Scientist: The target is an SDR family oxidoreductase from Streptomyces, possibly just one domain of it: MSEQRVVLVTGGGTGIGAATARVLRTAGHQVVISGRRPEPLRRVAEETGALAHPSDVADPEAVRELVEATATAYGRLDGVVLNAGIGRGGAVGDTTAEDWEELIRTNLTGPFLLLRAAGGQQMRQR

The starting minibinder is: SSEELLRLLRRDLGPGWRRASVIETPAVRALVGPLRDGSLIPVVMPRDDPPFSDEEIVRILKEAHDRDYAALDAQ

In silico complex, binder last:
Amino acid sequence: MSEQRVVLVTGGGTGIGAATARVLRTAGHQVVISGRRPEPLRRVAEETGALAHPSDVADPEAVRELVEATATAYGRLDGVVLNAGIGRGGAVGDTTAEDWEELIRTNLTGPFLLLRAAGGQQMRQR
Amino acid sequence: SSEELLRLLRRDLGPGWRRASVIETPAVRALVGPLRDGSLIPVVMPRDDPPFSDEEIVRILKEAHDRDYAALDAQ
Repeated sequence: MSEQRVVLVTGGGTGIGAATARVLRTAGHQVVISGRRPEPLRRVAEETGALAHPSDVADPEAVRELVEATATAYGRLDGVVLNAGIGRGGAVGDTTAEDWEELIRTNLTGPFLLLRAAGGQQMRQR
Repeated sequence: SSEELLRLLRRDLGPGWRRASVIETPAVRALVGPLRDGSLIPVVMPRDDPPFSDEEIVRILKEAHDRDYAALDAQ
């Protein structure tokens, strides 16, 4: 039995990101979707009830804002699917595990840790 | 475990996931794997209270992958 979770899906307006958002929403989880183009995000949001937050996730500040918006909307963040929004087409295919570890450490681990601290306070804000 | 998650991903999602890896820090666990088109999907979750079991992760990713491939075939 799945417990309800809150998941951020970048690149969630198209392709496998949108498919991932649909799967998560069908399973009853809360989903925030992001991407550069608002129109595809709006379509998926209307179809699924996911929360659309247009953003350029190649920008680390935009990633931090997405995490904070998720915390504001739902009071927690349980996972992140980084789909296409960080990659640059073929450039992502050349990214090593070490490059992803650095990207995750630099851009996600910090905000994720802050969200976990805020998540312990989520009931006070909701 | 990380080894079992990778085994399931490689088995169920196909040869593109042979290069998948798990990156673990004290705070997070991140699954990193290539897509069919060469892009990567990192799935990042907290280490000490993960939202999904390994089987749930594989099921979610497989269903999303299958839906995405179905959309391409319908072109």

Colleague: All the structures and outcomes here come from computation, not from experiment.

Scientist: Does the binder edit L40F retain, exceed or fall short of the starting design's predicted binding?

Colleague: It retains it. On the binder's third strand, leucine rests against the target's V92 and W100, and phenylalanine does the same. This greasy patch seems to accept either shape. The start remains the running best.

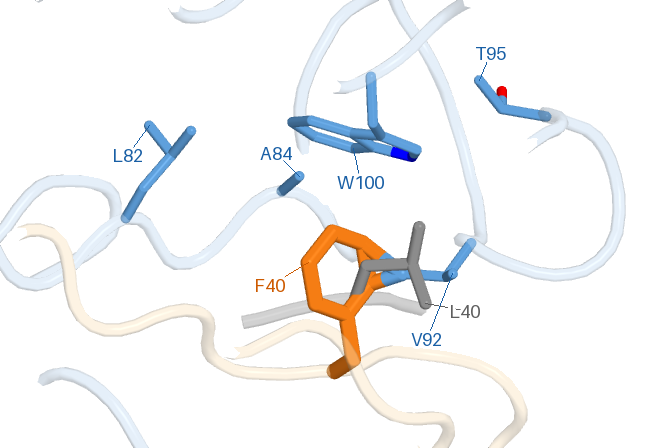
L40F near target V92 and W100, with the old side chain gray, the new one orange and target residues blue. These views use one predicted model apiece and draw its polar contacts as dashes; a bond that most other predictions lack is treated as absent in the text.

Scientist: Would V44W/E56H be a gain or a loss for binding?

Colleague: A predicted loss. Binder V44, on the third strand, makes a backbone hydrogen bond with target V80, while E56, on the third helix, only grazes target S2. The variant has no reliable pose. Tryptophan may crowd the strand pairing, but this design cannot separate the edits.

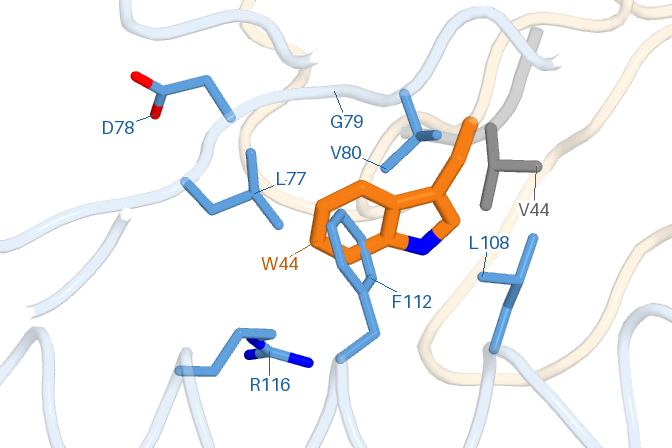
V44W laid onto the earlier design's pose, near target V80, L108 and F112.

Scientist: True or false: L40Y would boost affinity.

Colleague: False; predicted affinity stays level. Tyrosine keeps the contact with target V92 and trades W100 for A84. Position 40 apparently tolerates several large side chains without rewarding a ring, so leucine stays.

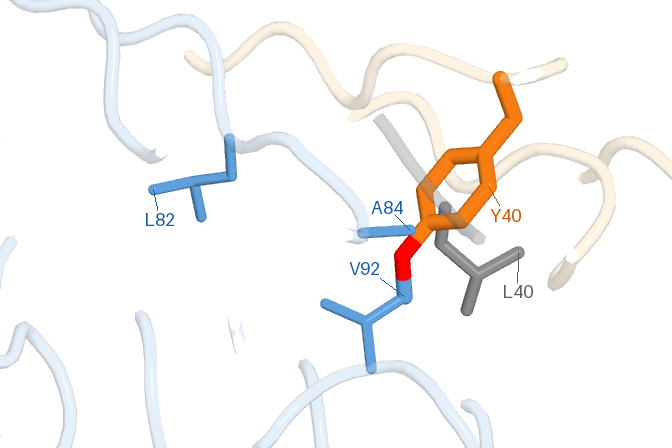
L40Y with the old binder laid onto the new pose, near target A84 and V92.

Scientist: Would M45N leave the binder binding any differently from the running best?

Colleague: Yes, more weakly, in the prediction. This third-strand methionine only brushes target D78, G79 and F112, yet with asparagine the complex cannot be placed confidently. Such light contacts don't explain the loss. Perhaps methionine supports the binder's own strand, a shape asparagine favors less.

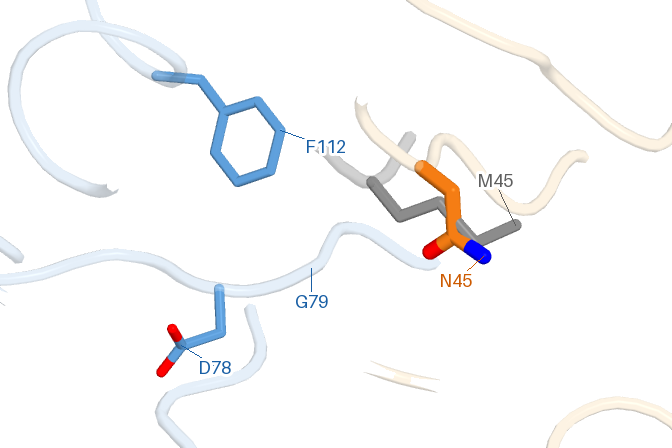
M45N beside target D78, G79 and F112.

Scientist: Is the I23V/M45R variant a weaker or stronger partner?

Colleague: Weaker, the modelling suggests. Binder I23, on the first strand, lies against target W100 and E101. Valine shortens that side chain and arginine puts a charge at 45, and no dependable pose results. Either edit could be responsible, though both losing designs that alter M45 make it polar.

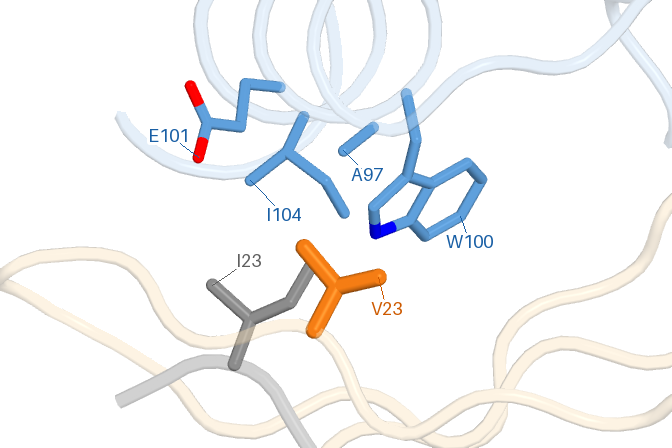
I23V near target A97, W100, E101 and I104.

Scientist: How does S39Y/I60L compare with the running best?

Colleague: It retains the predicted binding. Serine 39, on the third strand, skims target V92, while tyrosine finds no lasting contact. On the third helix, leucine 60 keeps isoleucine's hold on target V23 and L24 and adds T20, but binder I23 loses W100. These small changes may cancel, and neither edit is kept.

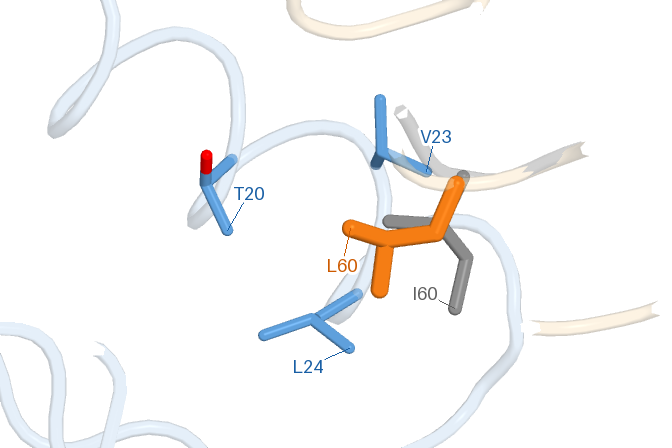
I60L against target T20, V23 and L24.

Scientist: And R67E, a gain or a loss?

Colleague: Neither one, as computed. Arginine, on the third helix, leans on target V23, whereas glutamate only grazes A19, R22 and V23. Reversing the charge near the target's R22 might look attractive, but charge here seems to matter little. Arginine stays.

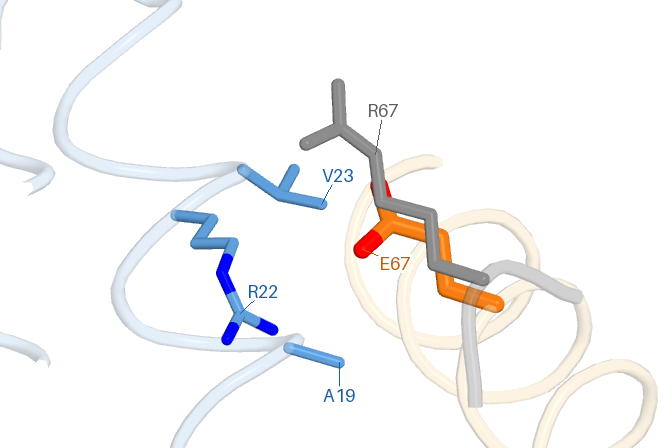
R67E near target A19, R22 and V23.

Scientist: True or false: I60L/A64I would raise affinity.

Colleague: False; predicted affinity goes down, and the pose becomes uncertain. In the running best, binder I60 meets target V23 and L24, and A64 nestles against A19 and T20. Since I60L is tolerated alongside S39Y, suspicion falls on A64I, whose branched side chain may not fit between closely packed helices. It is never tested alone, though.

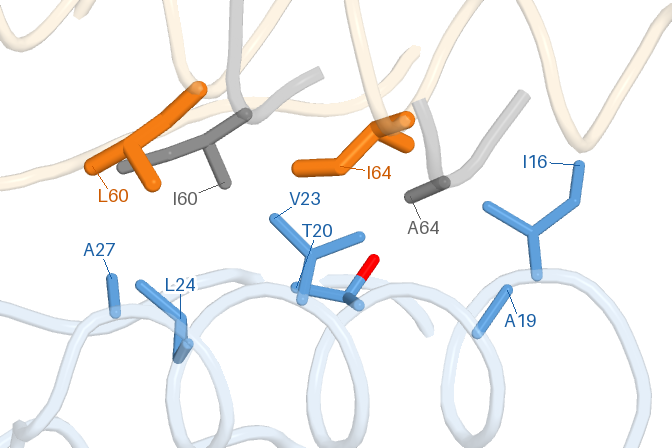
A64I and I60L facing target A19, T20, V23 and L24.

Scientist: Would I23F change how the binder binds?

Colleague: Its predicted binding is essentially no different, though that is doubtful because the variant lacks a trustworthy pose. Isoleucine touches target W100 and E101, and whether phenylalanine does too is unclear. The start is still the running best.

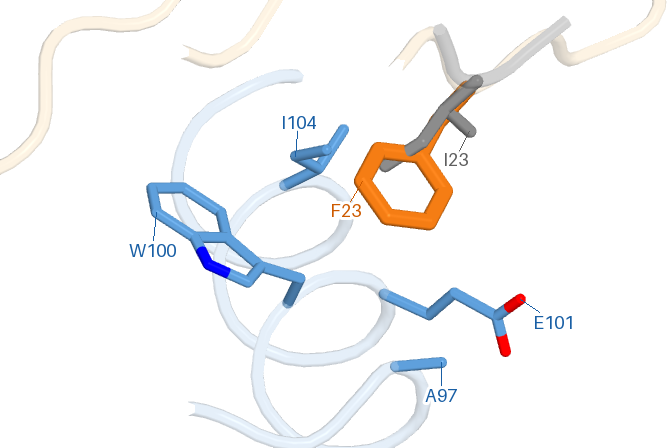
I23F near target W100, E101 and I104.

Scientist: Does D68Y make a weaker or stronger partner?

Colleague: Stronger, according to the prediction. Aspartate, on the third helix, sits against target G15 and I16 and hydrogen-bonds to the I16 backbone. Tyrosine gives up that bond but keeps both neighbors. Glycine has no side chain, leaving a surface that a flat ring can cover, which plausibly outweighs the lost bond. D68Y becomes the running best.

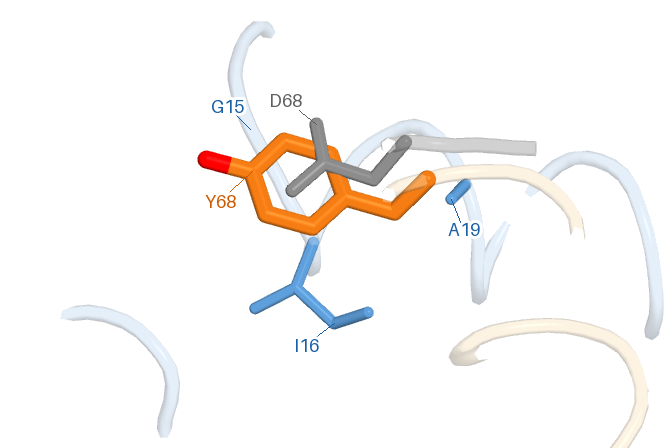
D68Y beside target G15, I16 and A19.

Scientist: Does I23L/Y68F retain, exceed or fall short of that binding?

Colleague: It is predicted to fall short. Binder residue 23 moves from target E101 to A97, while phenylalanine 68 still covers G15 and I16. The cost could come from leucine's different shape or tyrosine's missing hydroxyl, and the contacts don't settle which.

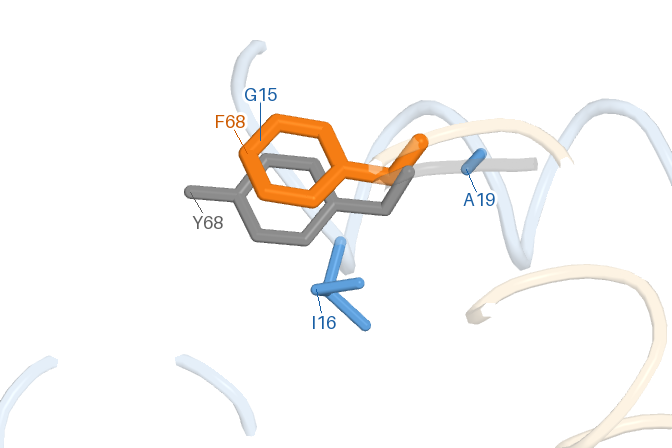
Y68F beside target G15, I16 and A19.

Scientist: Would H65Y be a gain or a loss?

Colleague: A large predicted gain. Histidine, on the third helix, hardly reaches target I16, but tyrosine settles against it. The larger, less polar ring probably buries more of that hydrophobic side chain, working about a helical turn from binder Y68. H65Y joins D68Y in the running best.

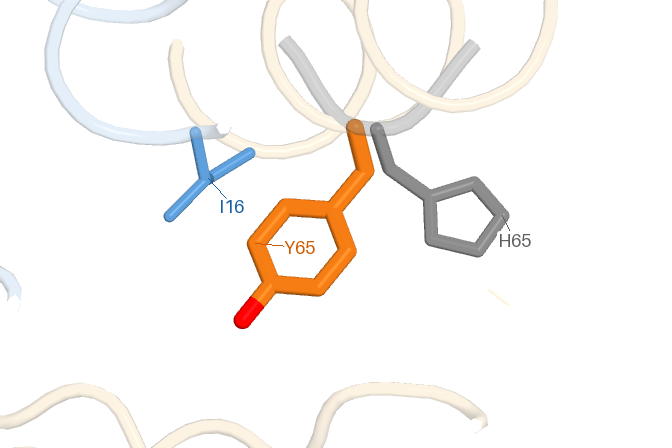
H65Y next to target I16.

Scientist: True or false: Y68V would boost affinity.

Colleague: False; computed affinity drops sharply. Tyrosine's contacts with target G15 and I16 give way to a complex with no clear arrangement. Hydrophobicity alone seems insufficient here: valine is probably too short to cover that surface, and it suits a helix less well.

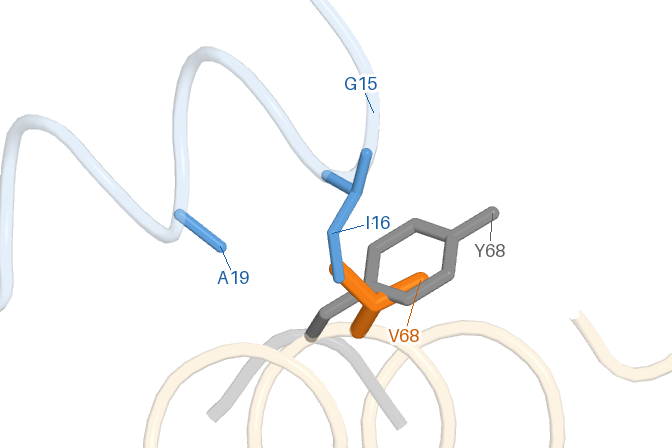
Y68V near target G15, I16 and A19.

Scientist: Would F52I bind any differently from the running best?

Colleague: Yes, far more weakly, by prediction. From a binder loop, phenylalanine spans target R5, V7 and H29. Isoleucine reaches only R5, and binder I41 also loses target N83. The broad ring seems to fill a site that a smaller branched side chain cannot.

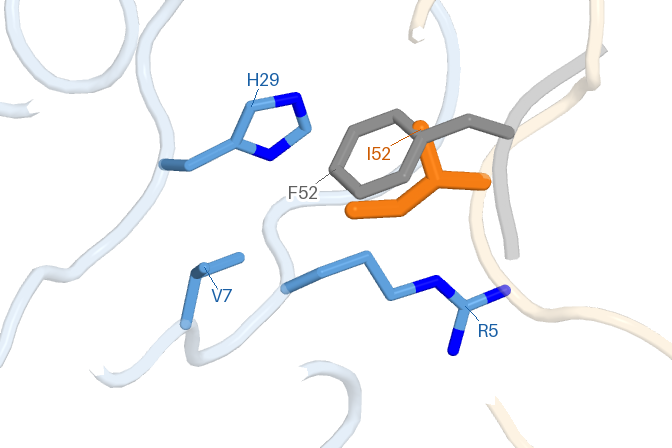
F52I near target R5, V7 and H29.

Scientist: Is V44W on its own a weaker or stronger partner?

Colleague: Much weaker, as modelled. The backbone bond to target V80 survives, tryptophan meets L82, P111 and L115, and binder A64 gains target A19. But the pose shifts, suggesting that the binder must move to accommodate the bulk. That fits the V44W/E56H loss, and shows that new contacts need not mean a better fit.

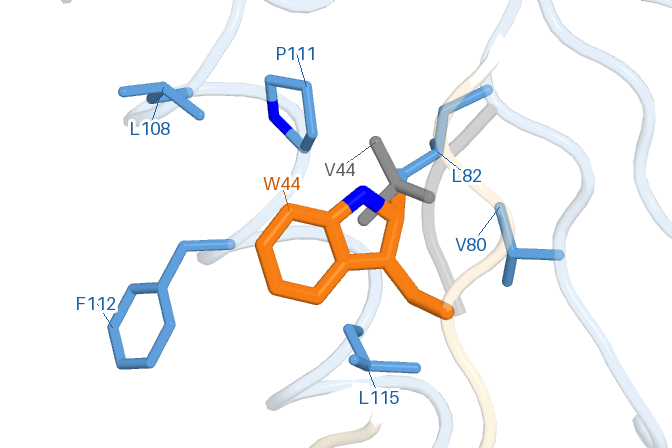
V44W among target V80, L82, P111 and L115.

Scientist: Does V32L/G38Y retain, exceed or fall short of the running best's binding?

Colleague: It falls far short in the prediction, with no convincing pose. Binder V32, on the second strand, touches target W100, while G38, on the third, has no consistent contact. Leucine may fit poorly, or the fold may need glycine's flexibility; the two can't be told apart here.

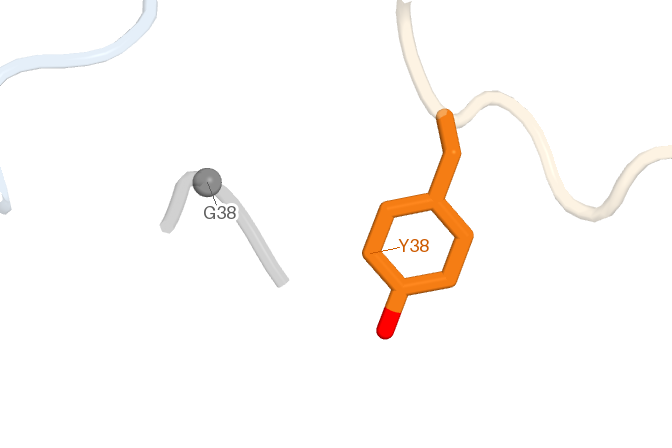
G38Y laid onto the earlier design's pose, with no target residue close enough to draw.

Scientist: Would L35Q/P42V be a gain or a loss?

Colleague: A predicted gain. On the second strand, glutamine 35 keeps leucine's contact with target I16 and adds a hydrogen bond to N83. On the third, valine 42 keeps proline's backbone bond and packing with target L82, and also reaches W100. Elsewhere, binder I41 trades target I16 and N83 for V81, which binder V43 releases, while binder A64 gains A19 and Y69 gains I16.

Glutamine offers both a carbon stem and a polar tip, and valine suits a strand better than proline, so either could help. Both enter the running best.

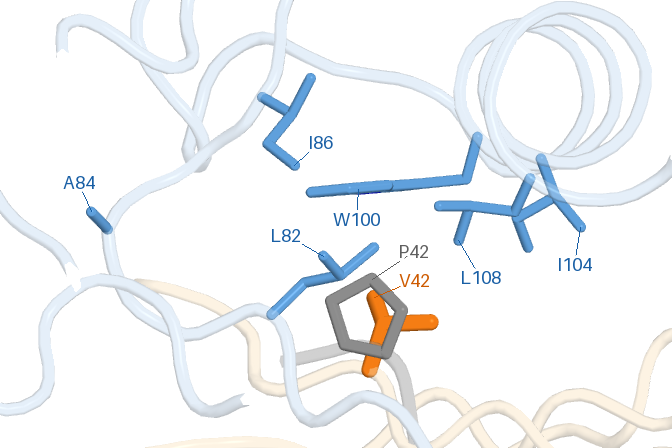
P42V near target L82, W100 and I104.

Scientist: True or false: G38D would raise affinity.

Colleague: False; predicted affinity goes down. Glycine has no steady partner, and aspartate merely brushes target G85. Yet binder Q35 loses both its I16 contact and its N83 hydrogen bond, and binder Y69 leaves I16. Replacing glycine may distort the local backbone, which would also fit the V32L/G38Y loss. G38 stays.

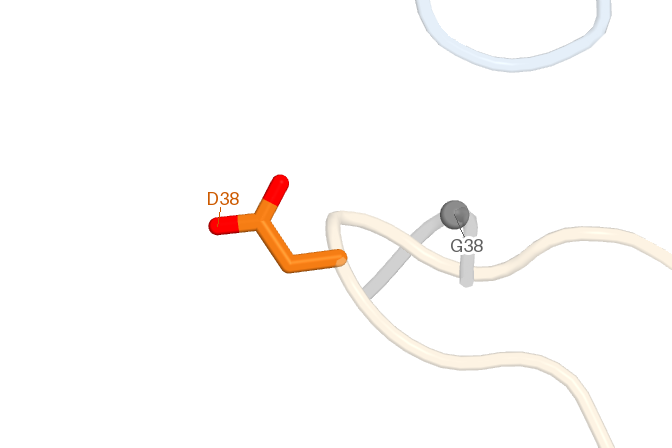
G38D with the old binder laid onto the new pose and no target residue close enough to draw.

Scientist: Which design is best overall?

Colleague: L35Q/P42V/H65Y/D68Y, which has a confidently modelled interface and far better predicted binding than the start. Its sequence is: SSEELLRLLRRDLGPGWRRASVIETPAVRALVGPQRDGSLIVVVMPRDDPPFSDEEIVRILKEAYDRYYAALDAQ

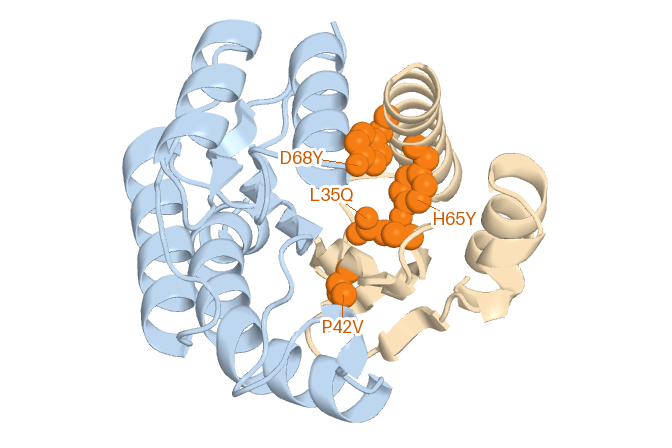
The whole final complex, with the target pale blue, the binder pale orange and side chains that differ from the start as orange spheres.

Scientist: So what does this target want from a binder?

Colleague: The predictions favor a binder strand whose backbone pairs with target V80 and L82, using compact valines at 42 and 44. They favor aromatic rings around target G15 and I16, with tyrosines at binder 65 and 68 and support from Y69, and a phenylalanine at 52 spanning target R5, V7 and H29. Glutamine 35 and valine 42 are favored as a pair, with the glutamine bonding to target N83.

Along the target helix from A19 to L24, they favor isoleucine or leucine at binder 60 and probably a small residue at 64. Position 40 accepts leucine or an aromatic, and 67 accepts either charge. The predictions argue against tryptophan at 44, smaller branched side chains at 52 or 68, and replacing M45 or G38 with polar residues, even though those last two hardly touch the target.